# Designing a nanobody against heat shock protein 15

Target, heat shock protein 15 from Pseudomonadota: MNGEARQRVDVWLVRARFAKTRAAAARLITEGGVRLEHNGQPRRIEKPAVELAPGDILVLPLRGALRAIRIEALPARRGPAAEARQLYSELDAERLA

Starting nanobody, numbered sequentially along its chain: EVQLVESGGGVVQPGGSLRLSCAASGFILSEVLTYWYRQAAGIERELIARISDFGTKKYVDSVKGRFTISRDNSENTMYLQMNSLRAEDTGLYYCAKDRYTADWERETIWGQGTLVTVSS

The predicted pose of the binder on its target:
């Protein structure tokens, strides 16, 4: 496979506006039960350095609910909110009890 | 209850056009990524187009330039406009969405399918 770009999940979470800082993103990953599905293969991730690729699905527990998103792009910066919304596609997820 | 119901399939000659509809109930189409798949006889289902909650549209190469995905949020309905149809486009066409369960499993919700036959 050629042309496959990758980006650290902690960096991506900040740039996509799921976390305000790298430290907050890292804490979410190490403590929050984040899962990554790559090529249909789901796994729990514990290290902020794990890398994402377009097409991956990231599942994160935020504010008492699961958010499931498909990674559409790997940005070079943390841009405005409208730019950030283009970086992923929302999937449906059941609410946590 | 979440439901997807396809319609608009039929028999058409090569070079013809069809517009498929996918009526959604039990969820809001514009809030989640939704898909069109197709399945020819003896072949596994193939993703052909998707539209994100933000409105971003993606297609497989075999349909680019010929098929257009769209939605009407006021009617909670997704469409697939199919132009320049070819015999190899024959198959069952499904709309679909994913859902993550509380058990962290991904399931796909499918409609019943609508048959498209391209024949001379």
């Amino acid at each position: 496979m050629n042309g496959e770009a990758r980006q650290r999940v902690d960096v991506w979470l900040v740039r996509a506006r799921f976390a305000k800082t790298r430290a907050a993103a890292a804490r979410l990953i190490t403590e929050g039960g984040v899962r990554l599905e790559h090529n249909g293969q789901p796994r729990r991730i514990e290290k902020p350095a794990v890398e994402l690729a377009p097409g991956d699905i990231l599942v994160l527990p935020l504010r008492g609910a699961l958010r499931a998103i498909r990674i559409e792009a790997l940005p070079a910066r943390r841009g405005p909110a409208a730019e950030a919304r283009q970086l992923y596609s929302e999937l449906d997820a059941e609410r946590l009890a | 209850e979440v439901q997807l119901v396809e319609s608009g399939g039929g028999v058409v000659q090569p070079g013809g056009s069809l517009r498929l509809s996918c009526a959604a109930s039990g969820f809001i189409l514009s809030e989640v990524l939704t898909y069109w798949y197709r399945q020819a006889a003896g072949i596994e289902r193939e993703l052909i187009a998707r539209i994100s909650d933000f409105g971003t549209k993606k297609y497989v190469d075999s349909v680019k330039g010929r098929f257009t995905i769209s939605r009407d949020n006021s009617e909670n309905t997704m469409y697939l406009q199919m132009n320049s149809l070819r015999a190899e486009d024959t198959g069952l066409y499904y709309c679909a969405k994913d859902r993550y369960t509380a058990d962290w499993e991904r399931e796909t919700i499918w409609g019943q399918g609508t048959l498209v036959t391209v024949s001379s």

All structures and binding effects here are computed predictions, not experimental measurements.

## Trial 1

How do L33I in CDR1 and W104F in CDR3 affect the starting design?

They are predicted to destabilize the complex. Ile33 keeps the backbone hydrogen bond to target Glu90 but loses leucine's contact with target Arg70, which now bonds to binder Tyr35. Phe104 meets target Arg35, Val59 and Leu66 as tryptophan does, perhaps covering them less fully. The starting design remains the running best.

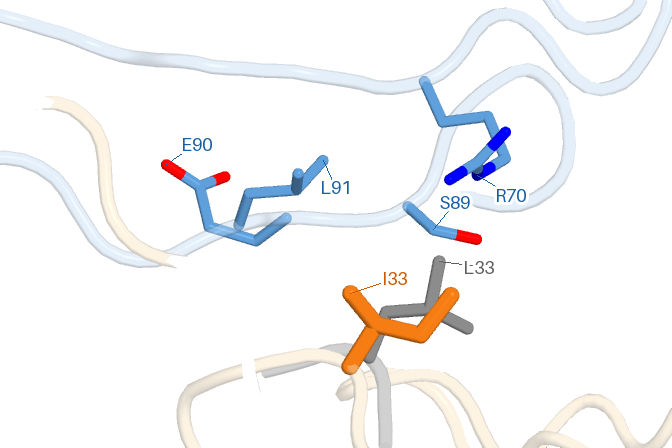
L33I beside target Arg70, Ser89, Glu90 and Leu91, with the old side chain gray, the new one orange and target residues blue. Only one of the repeated predictions is pictured each time, with dashes for its possible hydrogen bonds; the description keeps to bonds found in a majority of the models.

## Trial 2

What happens with D53F in CDR2 and T101V in CDR3?

The pair is predicted to be very damaging, and the binder cannot be placed reliably. Binder Asp53 hydrogen-bonds to the backbone of target Glu90, whereas Thr101 only grazes the target. Phenylalanine's side chain cannot make that bond, a plausible but unisolated cause.

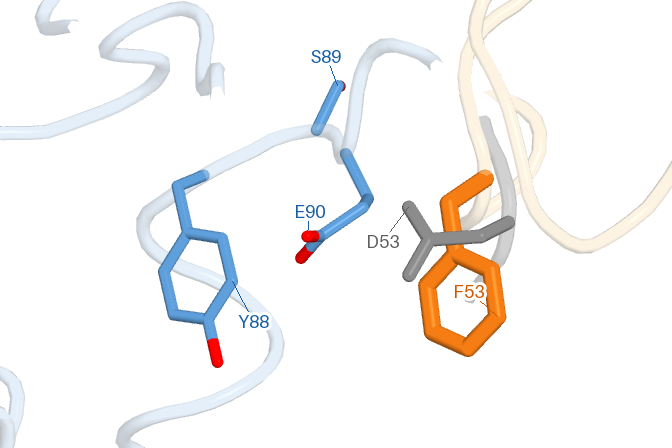
D53F near target Tyr88, Ser89 and Glu90.

## Trial 3

How does the design fare with F54N in CDR2 and D98E in CDR3?

The modelled interface improves, and both substitutions enter the running best. Where Phe54 rests against target Arg85 and Gln86, Asn54 hydrogen-bonds to the backbone of target Arg85 and Tyr88. Asp98 hardly reaches the target, but the longer Glu98 forms a salt bridge with its Arg70. Binder Ser52, Thr56 and Lys58 also gain polar contacts. Either substitution could account for the gain.

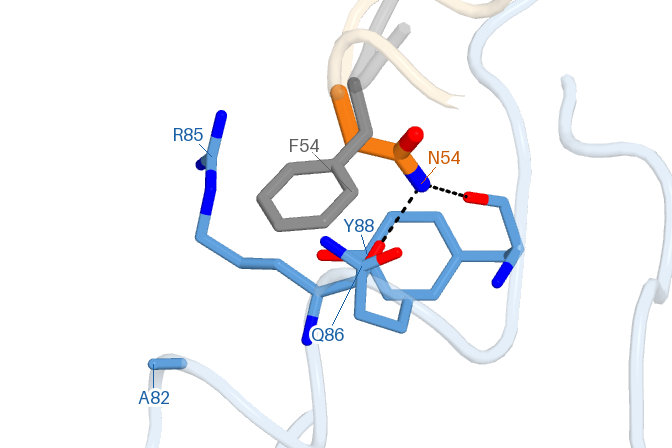
F54N among target Arg85, Gln86 and Tyr88.

## Trial 4

What do V32Y in CDR1 and W104R in CDR3 do?

They are predicted to stabilize the complex and are carried forward. Tyr32 retains valine's contacts with target Leu91 and Asp92, reaches Glu90 and hydrogen-bonds to Asp92. Arg104 still lies against target Arg35, Val59 and Leu66, and adds a hydrogen bond to the backbone of Gly33. Both side chains combine packing surface with a polar tip, which may explain the result.

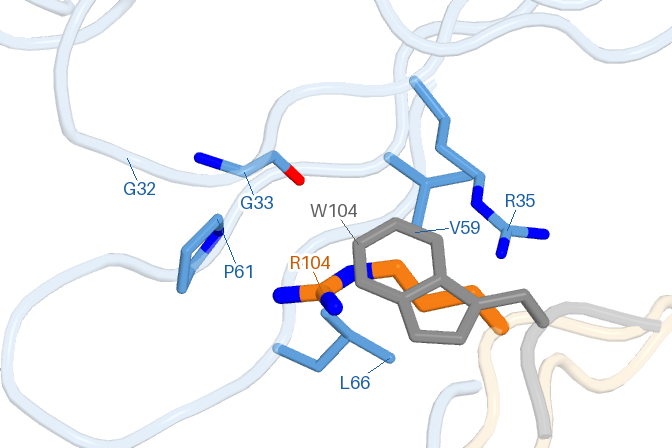
W104R with target Gly33, Arg35, Val59 and Leu66.

## Trial 5

What follows from E31K in CDR1 and A102V in CDR3?

They are predicted to be harmless but bring no clear gain, so neither is kept. Binder position 31 only brushes target Glu90, whichever charge it carries. Val102 preserves alanine's backbone hydrogen bond to target Glu94 and adds packing against Glu94 and Leu96, without evident benefit in this pairing.

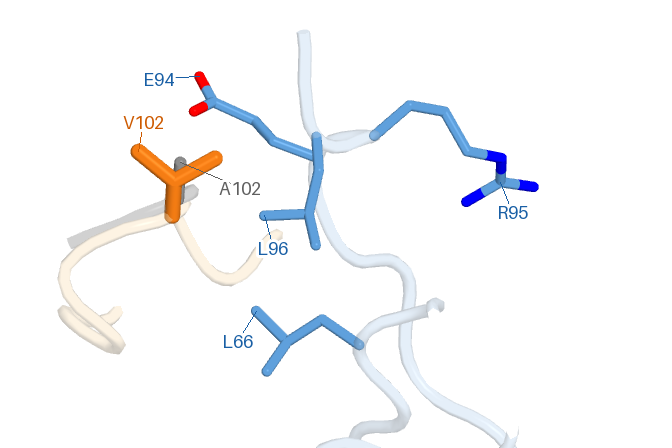
A102V beside target Glu94, Arg95 and Leu96.

## Trial 6

How do Y32R in CDR1 and N54Q in CDR2 compare with the running best?

The modelled interface deteriorates. Arg32 forms a salt bridge with target Asp92 but gives up tyrosine's contact with Glu90. Gln54 loses the hydrogen bonds to the backbone of target Arg85 and Tyr88, and binder Ser52 loses its bond to target Ser89. Glutamine's extra methylene may carry the amide past its partners.

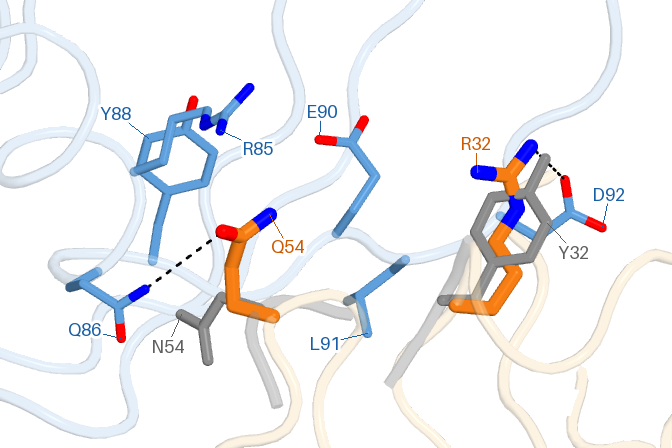
Y32R and N54Q with target Arg85, Tyr88, Glu90 and Asp92.

## Trial 7

What is the effect of E98N and Y100M, both in CDR3?

They are predicted to be very harmful, leaving no dependable binding arrangement. In the running best, Glu98 now makes only marginal contact. Tyr100, however, nestles against target Ile57, Val59, Ala68 and Ala93 and hydrogen-bonds to Glu37. Methionine has neither the ring nor the hydroxyl, making it the likelier cause.

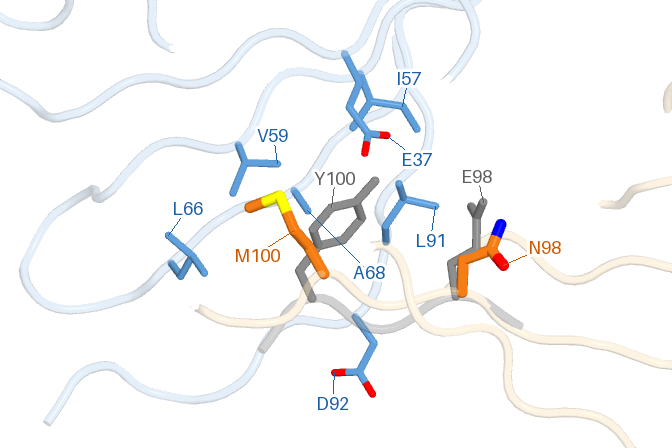
Y100M and E98N, overlaid on the earlier pose, near target Glu37, Ile57, Val59 and Ala68.

## Trial 8

Do Y35L in CDR1 and D53L in CDR2 help or hurt?

They are predicted to destabilize the complex greatly, and its geometry becomes uncertain. Binder Tyr35 only skims target Leu91, while Asp53 sits against target Ser89 and bonds to the Glu90 backbone. Leucine resembles aspartate in shape but lacks its polarity, which may matter here.

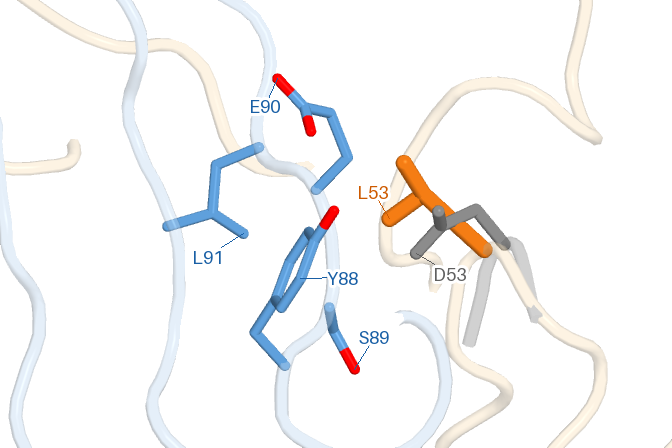
D53L, placed on the earlier pose, beside target Ser89 and Glu90.

## Trial 9

What if CDR2 receives R50Q and N54D?

The modelled interface deteriorates sharply, and the binder shifts. Arg50's salt bridge with target Glu72 disappears, and Gln50 finds no lasting partner. Asp54 loses asparagine's bonds to the backbone of target Arg85 and Tyr88, possibly because a carboxylate cannot donate hydrogen bonds. Binder Tyr32, Leu33 and Ser52 lose contacts too.

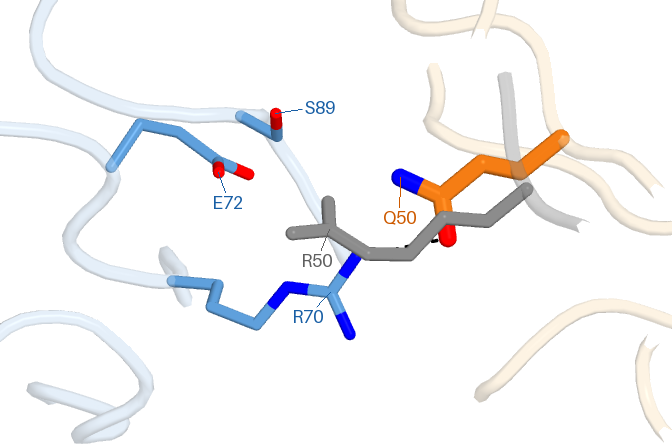
R50Q with target Arg70, Glu72 and Ser89.

## Trial 10

How do E31K and T34V in CDR1 fare alongside N54A in CDR2?

The combination is predicted to be harmful. Binder positions 31 and 34 have little or no target contact before or after. Ala54 lacks the amide that bonds to target Arg85 and Tyr88, and binder Ser52 and Asp53 lose contacts with target Ser89. This suggests that Asn54 helps seat its loop.

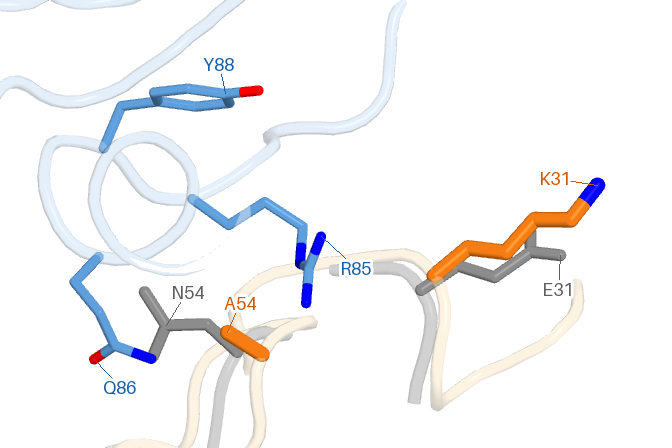
N54A and E31K, with target Arg85, Gln86 and Tyr88.

## Trial 11

What results from Y100G and R106N in CDR3?

They are predicted to be severely damaging, and no trustworthy complex emerges. Both original side chains engage target Glu37, Tyr100 through a hydrogen bond and Arg106 through a salt bridge. Glycine removes the ring covering target Ile57 and Val59 and may loosen the loop, while asparagine removes the positive charge. Both losses could contribute.

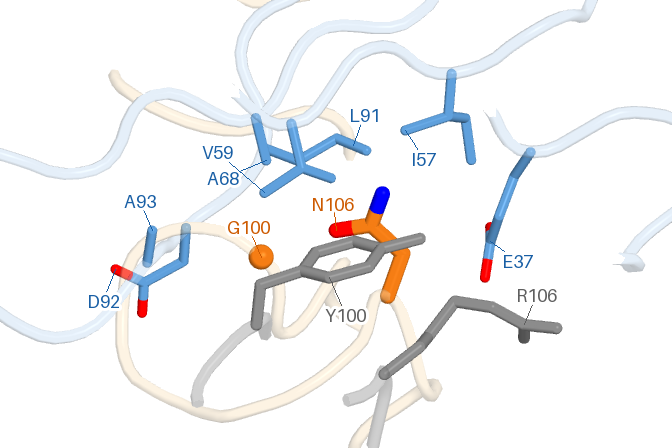
Y100G and R106N, overlaid on the earlier pose, near target Glu37, Ile57 and Val59.

## Trial 12

What happens when E31Y in CDR1 joins A102G and R104V in CDR3?

The set is predicted to destabilize the complex strongly, leaving the binder's position unresolved. Valine's side chain cannot reproduce Arg104's hydrogen bond to target Gly33. Glycine may add flexibility where Ala102's backbone bonds to target Glu94. Binder Glu31 has little contact to lose, though the three effects are not separated.

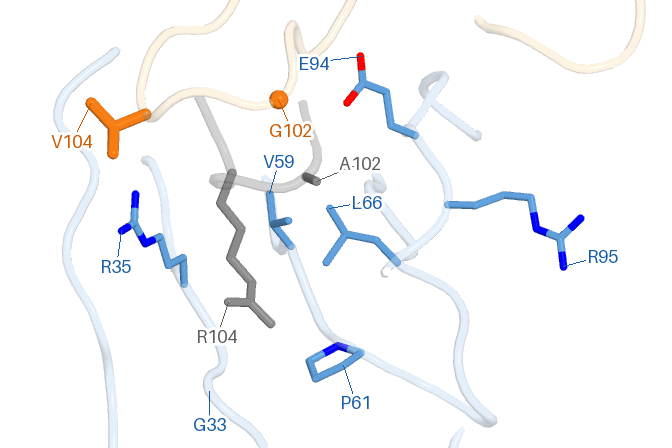
R104V and A102G, set on the earlier pose, with target Gly33, Arg35, Leu66 and Glu94.

## Trial 13

What happens when K57I in CDR2 joins A102V and E107K in CDR3?

The set is predicted to be advantageous and becomes the running best. Val102 keeps the backbone bond to target Glu94 and adds packing against Glu94 and Leu96. Binder positions 57 and 107 have no stable target contact before or after. Elsewhere, binder Arg99 gains a salt bridge with target Asp92, while binder Thr56 loses its bond to target Gln86. Since A102V brings no clear gain in trial 5, the contacts do not settle which substitution matters.

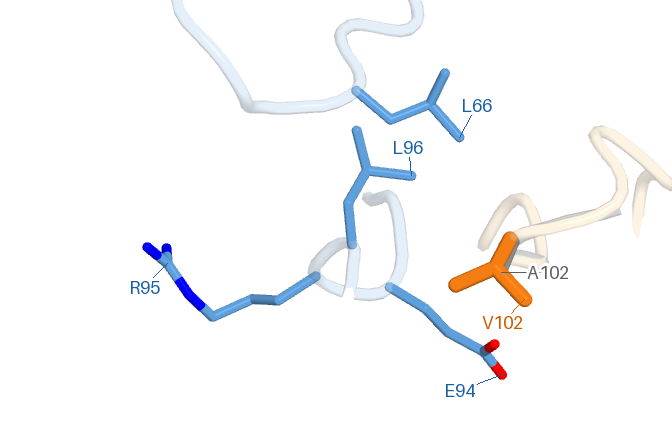
A102V near target Leu66, Glu94 and Leu96.

## Trial 14

How does the running best respond to L33V, R50F and R106Q, one in each CDR?

They are predicted to be very harmful, with no credible placement of the binder. Replacing the arginines removes the charges that pair with target Glu72 and Glu37. Valine is also shorter than Leu33, which touches target Arg70, Ser89 and Leu91. Any of these changes might be responsible.

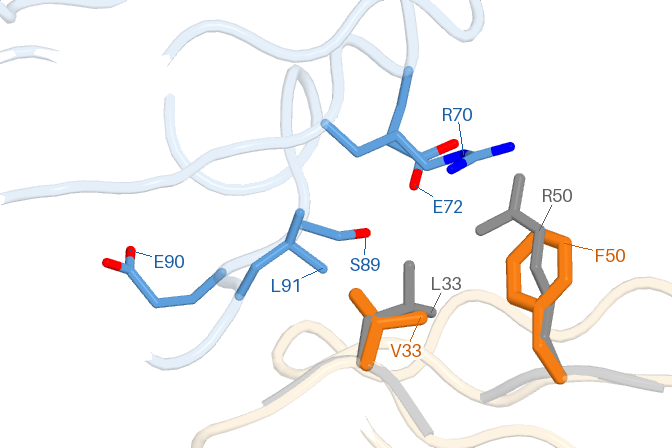
L33V and R50F, overlaid on the earlier pose, beside target Arg70, Glu72 and Leu91.

## Trial 15

What do Y32E in CDR1 and R99Y in CDR3 bring?

They are predicted to be highly damaging, and the binding mode is left uncertain. Tyr32 hydrogen-bonds to target Asp92, and Arg99 forms a salt bridge with it. Adding a negative charge and removing a positive one probably suits the target's acidic Glu90, Asp92 and Glu94 poorly.

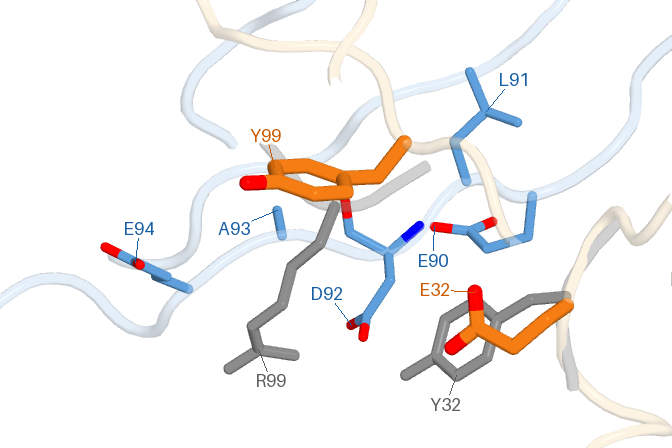
R99Y and Y32E, placed on the earlier pose, with target Glu90, Asp92 and Glu94.

## Trial 16

What if CDR3 takes E98D, R104Y and R106D?

These are predicted to destabilize the complex severely, yielding no reliable structure. Asp106 would face target Glu37 with like charge in place of a salt bridge, and Tyr104 may miss arginine's bond to target Gly33. Binder Glu98 makes only glancing contact, so its shortening seems a less likely cause.

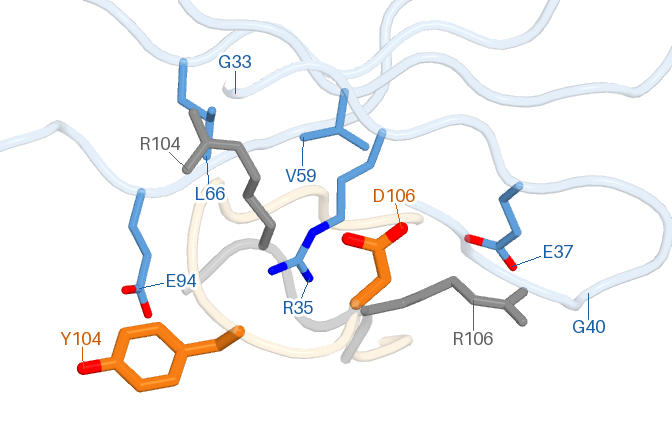
R104Y and R106D, set on the earlier pose, near target Gly33, Arg35 and Glu37.

## Trial 17

How do E31R, D53K and D103Q, spread across the three CDRs, fare?

The modelled interface deteriorates. Binder positions 31 and 103 stay peripheral. Lys53 removes the like-charge pairing with target Glu90, but also loses aspartate's hydrogen bond and packing, and neighbouring Ser52 and Asn54 lose contacts. Aspartate's local fit appears to outweigh its unfavorable charge.

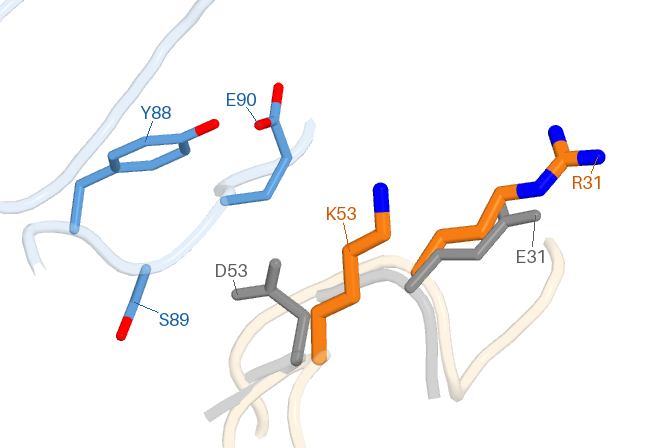
D53K and E31R with target Tyr88, Ser89 and Glu90.

## Trial 18

What is the effect of V102A and R106Y in CDR3?

They are predicted to be very damaging. Ala102 gives up packing against target Glu94 and Leu96. Tyr106 touches target Glu37 and Ile57 without a salt bridge, while binder Tyr100 loses its hold on both and bonds to target Arg35. A renewed salt bridge from binder Glu98 to target Arg70 does not compensate. Because earlier running bests carry Ala102, R106Y is the stronger suspect.

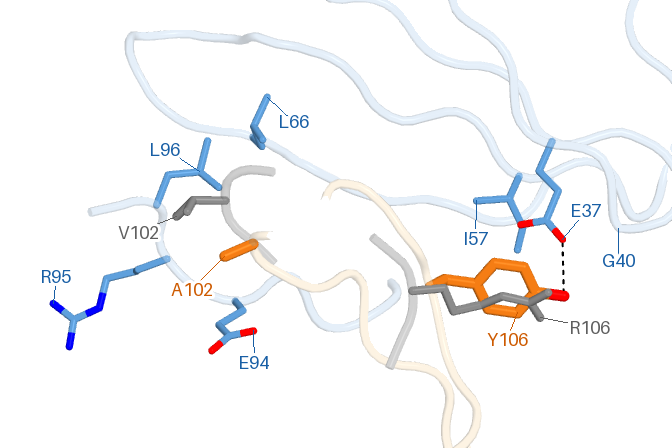
V102A and R106Y with target Glu37, Ile57, Glu94 and Leu96.

## Trial 19

What follows from D53F and N54Y in CDR2?

They are predicted to be very harmful, and the binder finds no convincing position. Two small residues that hydrogen-bond to the target backbone at Arg85, Tyr88 and Glu90 become bulky aromatics, which probably cannot preserve that close polar fit.

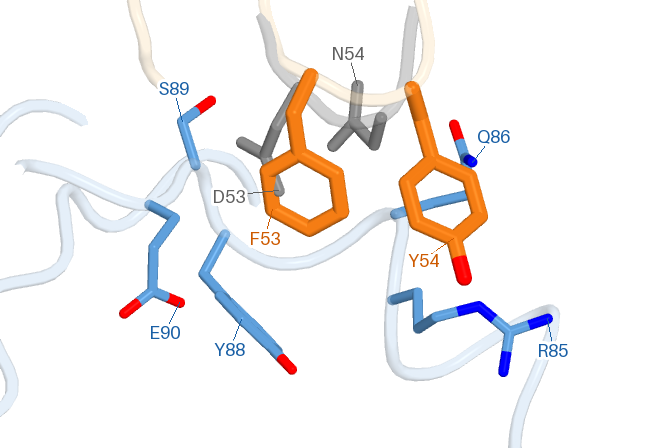
N54Y and D53F, overlaid on the earlier pose, beside target Arg85, Tyr88 and Glu90.

## What the target wants from a binder

The overall best comes from trial 13 and carries V32Y, F54N, K57I, D98E, A102V, W104R and E107K. Its interface is modelled with confidence and is predicted to be far better than the starting one.

Final sequence: EVQLVESGGGVVQPGGSLRLSCAASGFILSEYLTYWYRQAAGIERELIARISDNGTIKYVDSVKGRFTISRDNSENTMYLQMNSLRAEDTGLYYCAKERYTVDRERKTIWGQGTLVTVSS

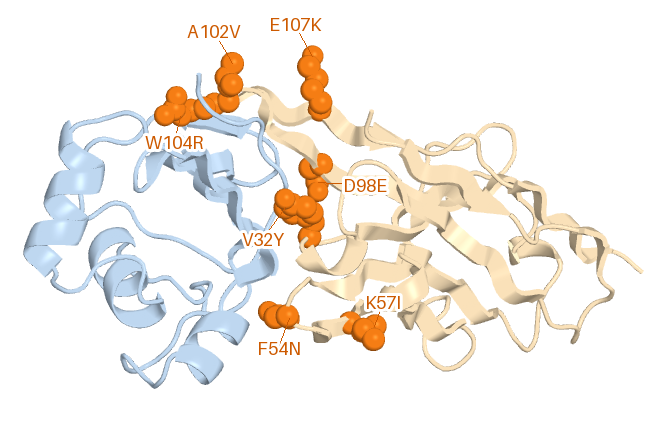
The final complex, with the target pale blue, the binder pale orange and side chains that differ from the start as orange spheres.

The predictions favor a binder that follows the target's Glu90 to Glu94 stretch, with backbone hydrogen bonds from binder Leu33, Tyr100 and Val102. Position 100 suits an aromatic ring with a hydroxyl, covering target Ile57, Val59 and Ala68 while reaching Glu37. Positive side chains are favored opposite specific target acids: binder Arg50 at Glu72, Lys97 and Arg99 at Asp92, and Arg106 at Glu37.

In CDR2, the predictions favor short polar residues, Asp53 and Asn54, that bond to the target backbone. At binder positions 32 and 104, they favor tyrosine and arginine respectively, which both pack and hydrogen-bond.

Because substitutions come in groups, these preferences are inferences. The predictions argue against hydrophobic or longer residues at binder positions 53 and 54, losing the amide at 54 or the ring at 100, replacing the salt-bridging arginines, and adding negative charge opposite target Glu37 or Asp92.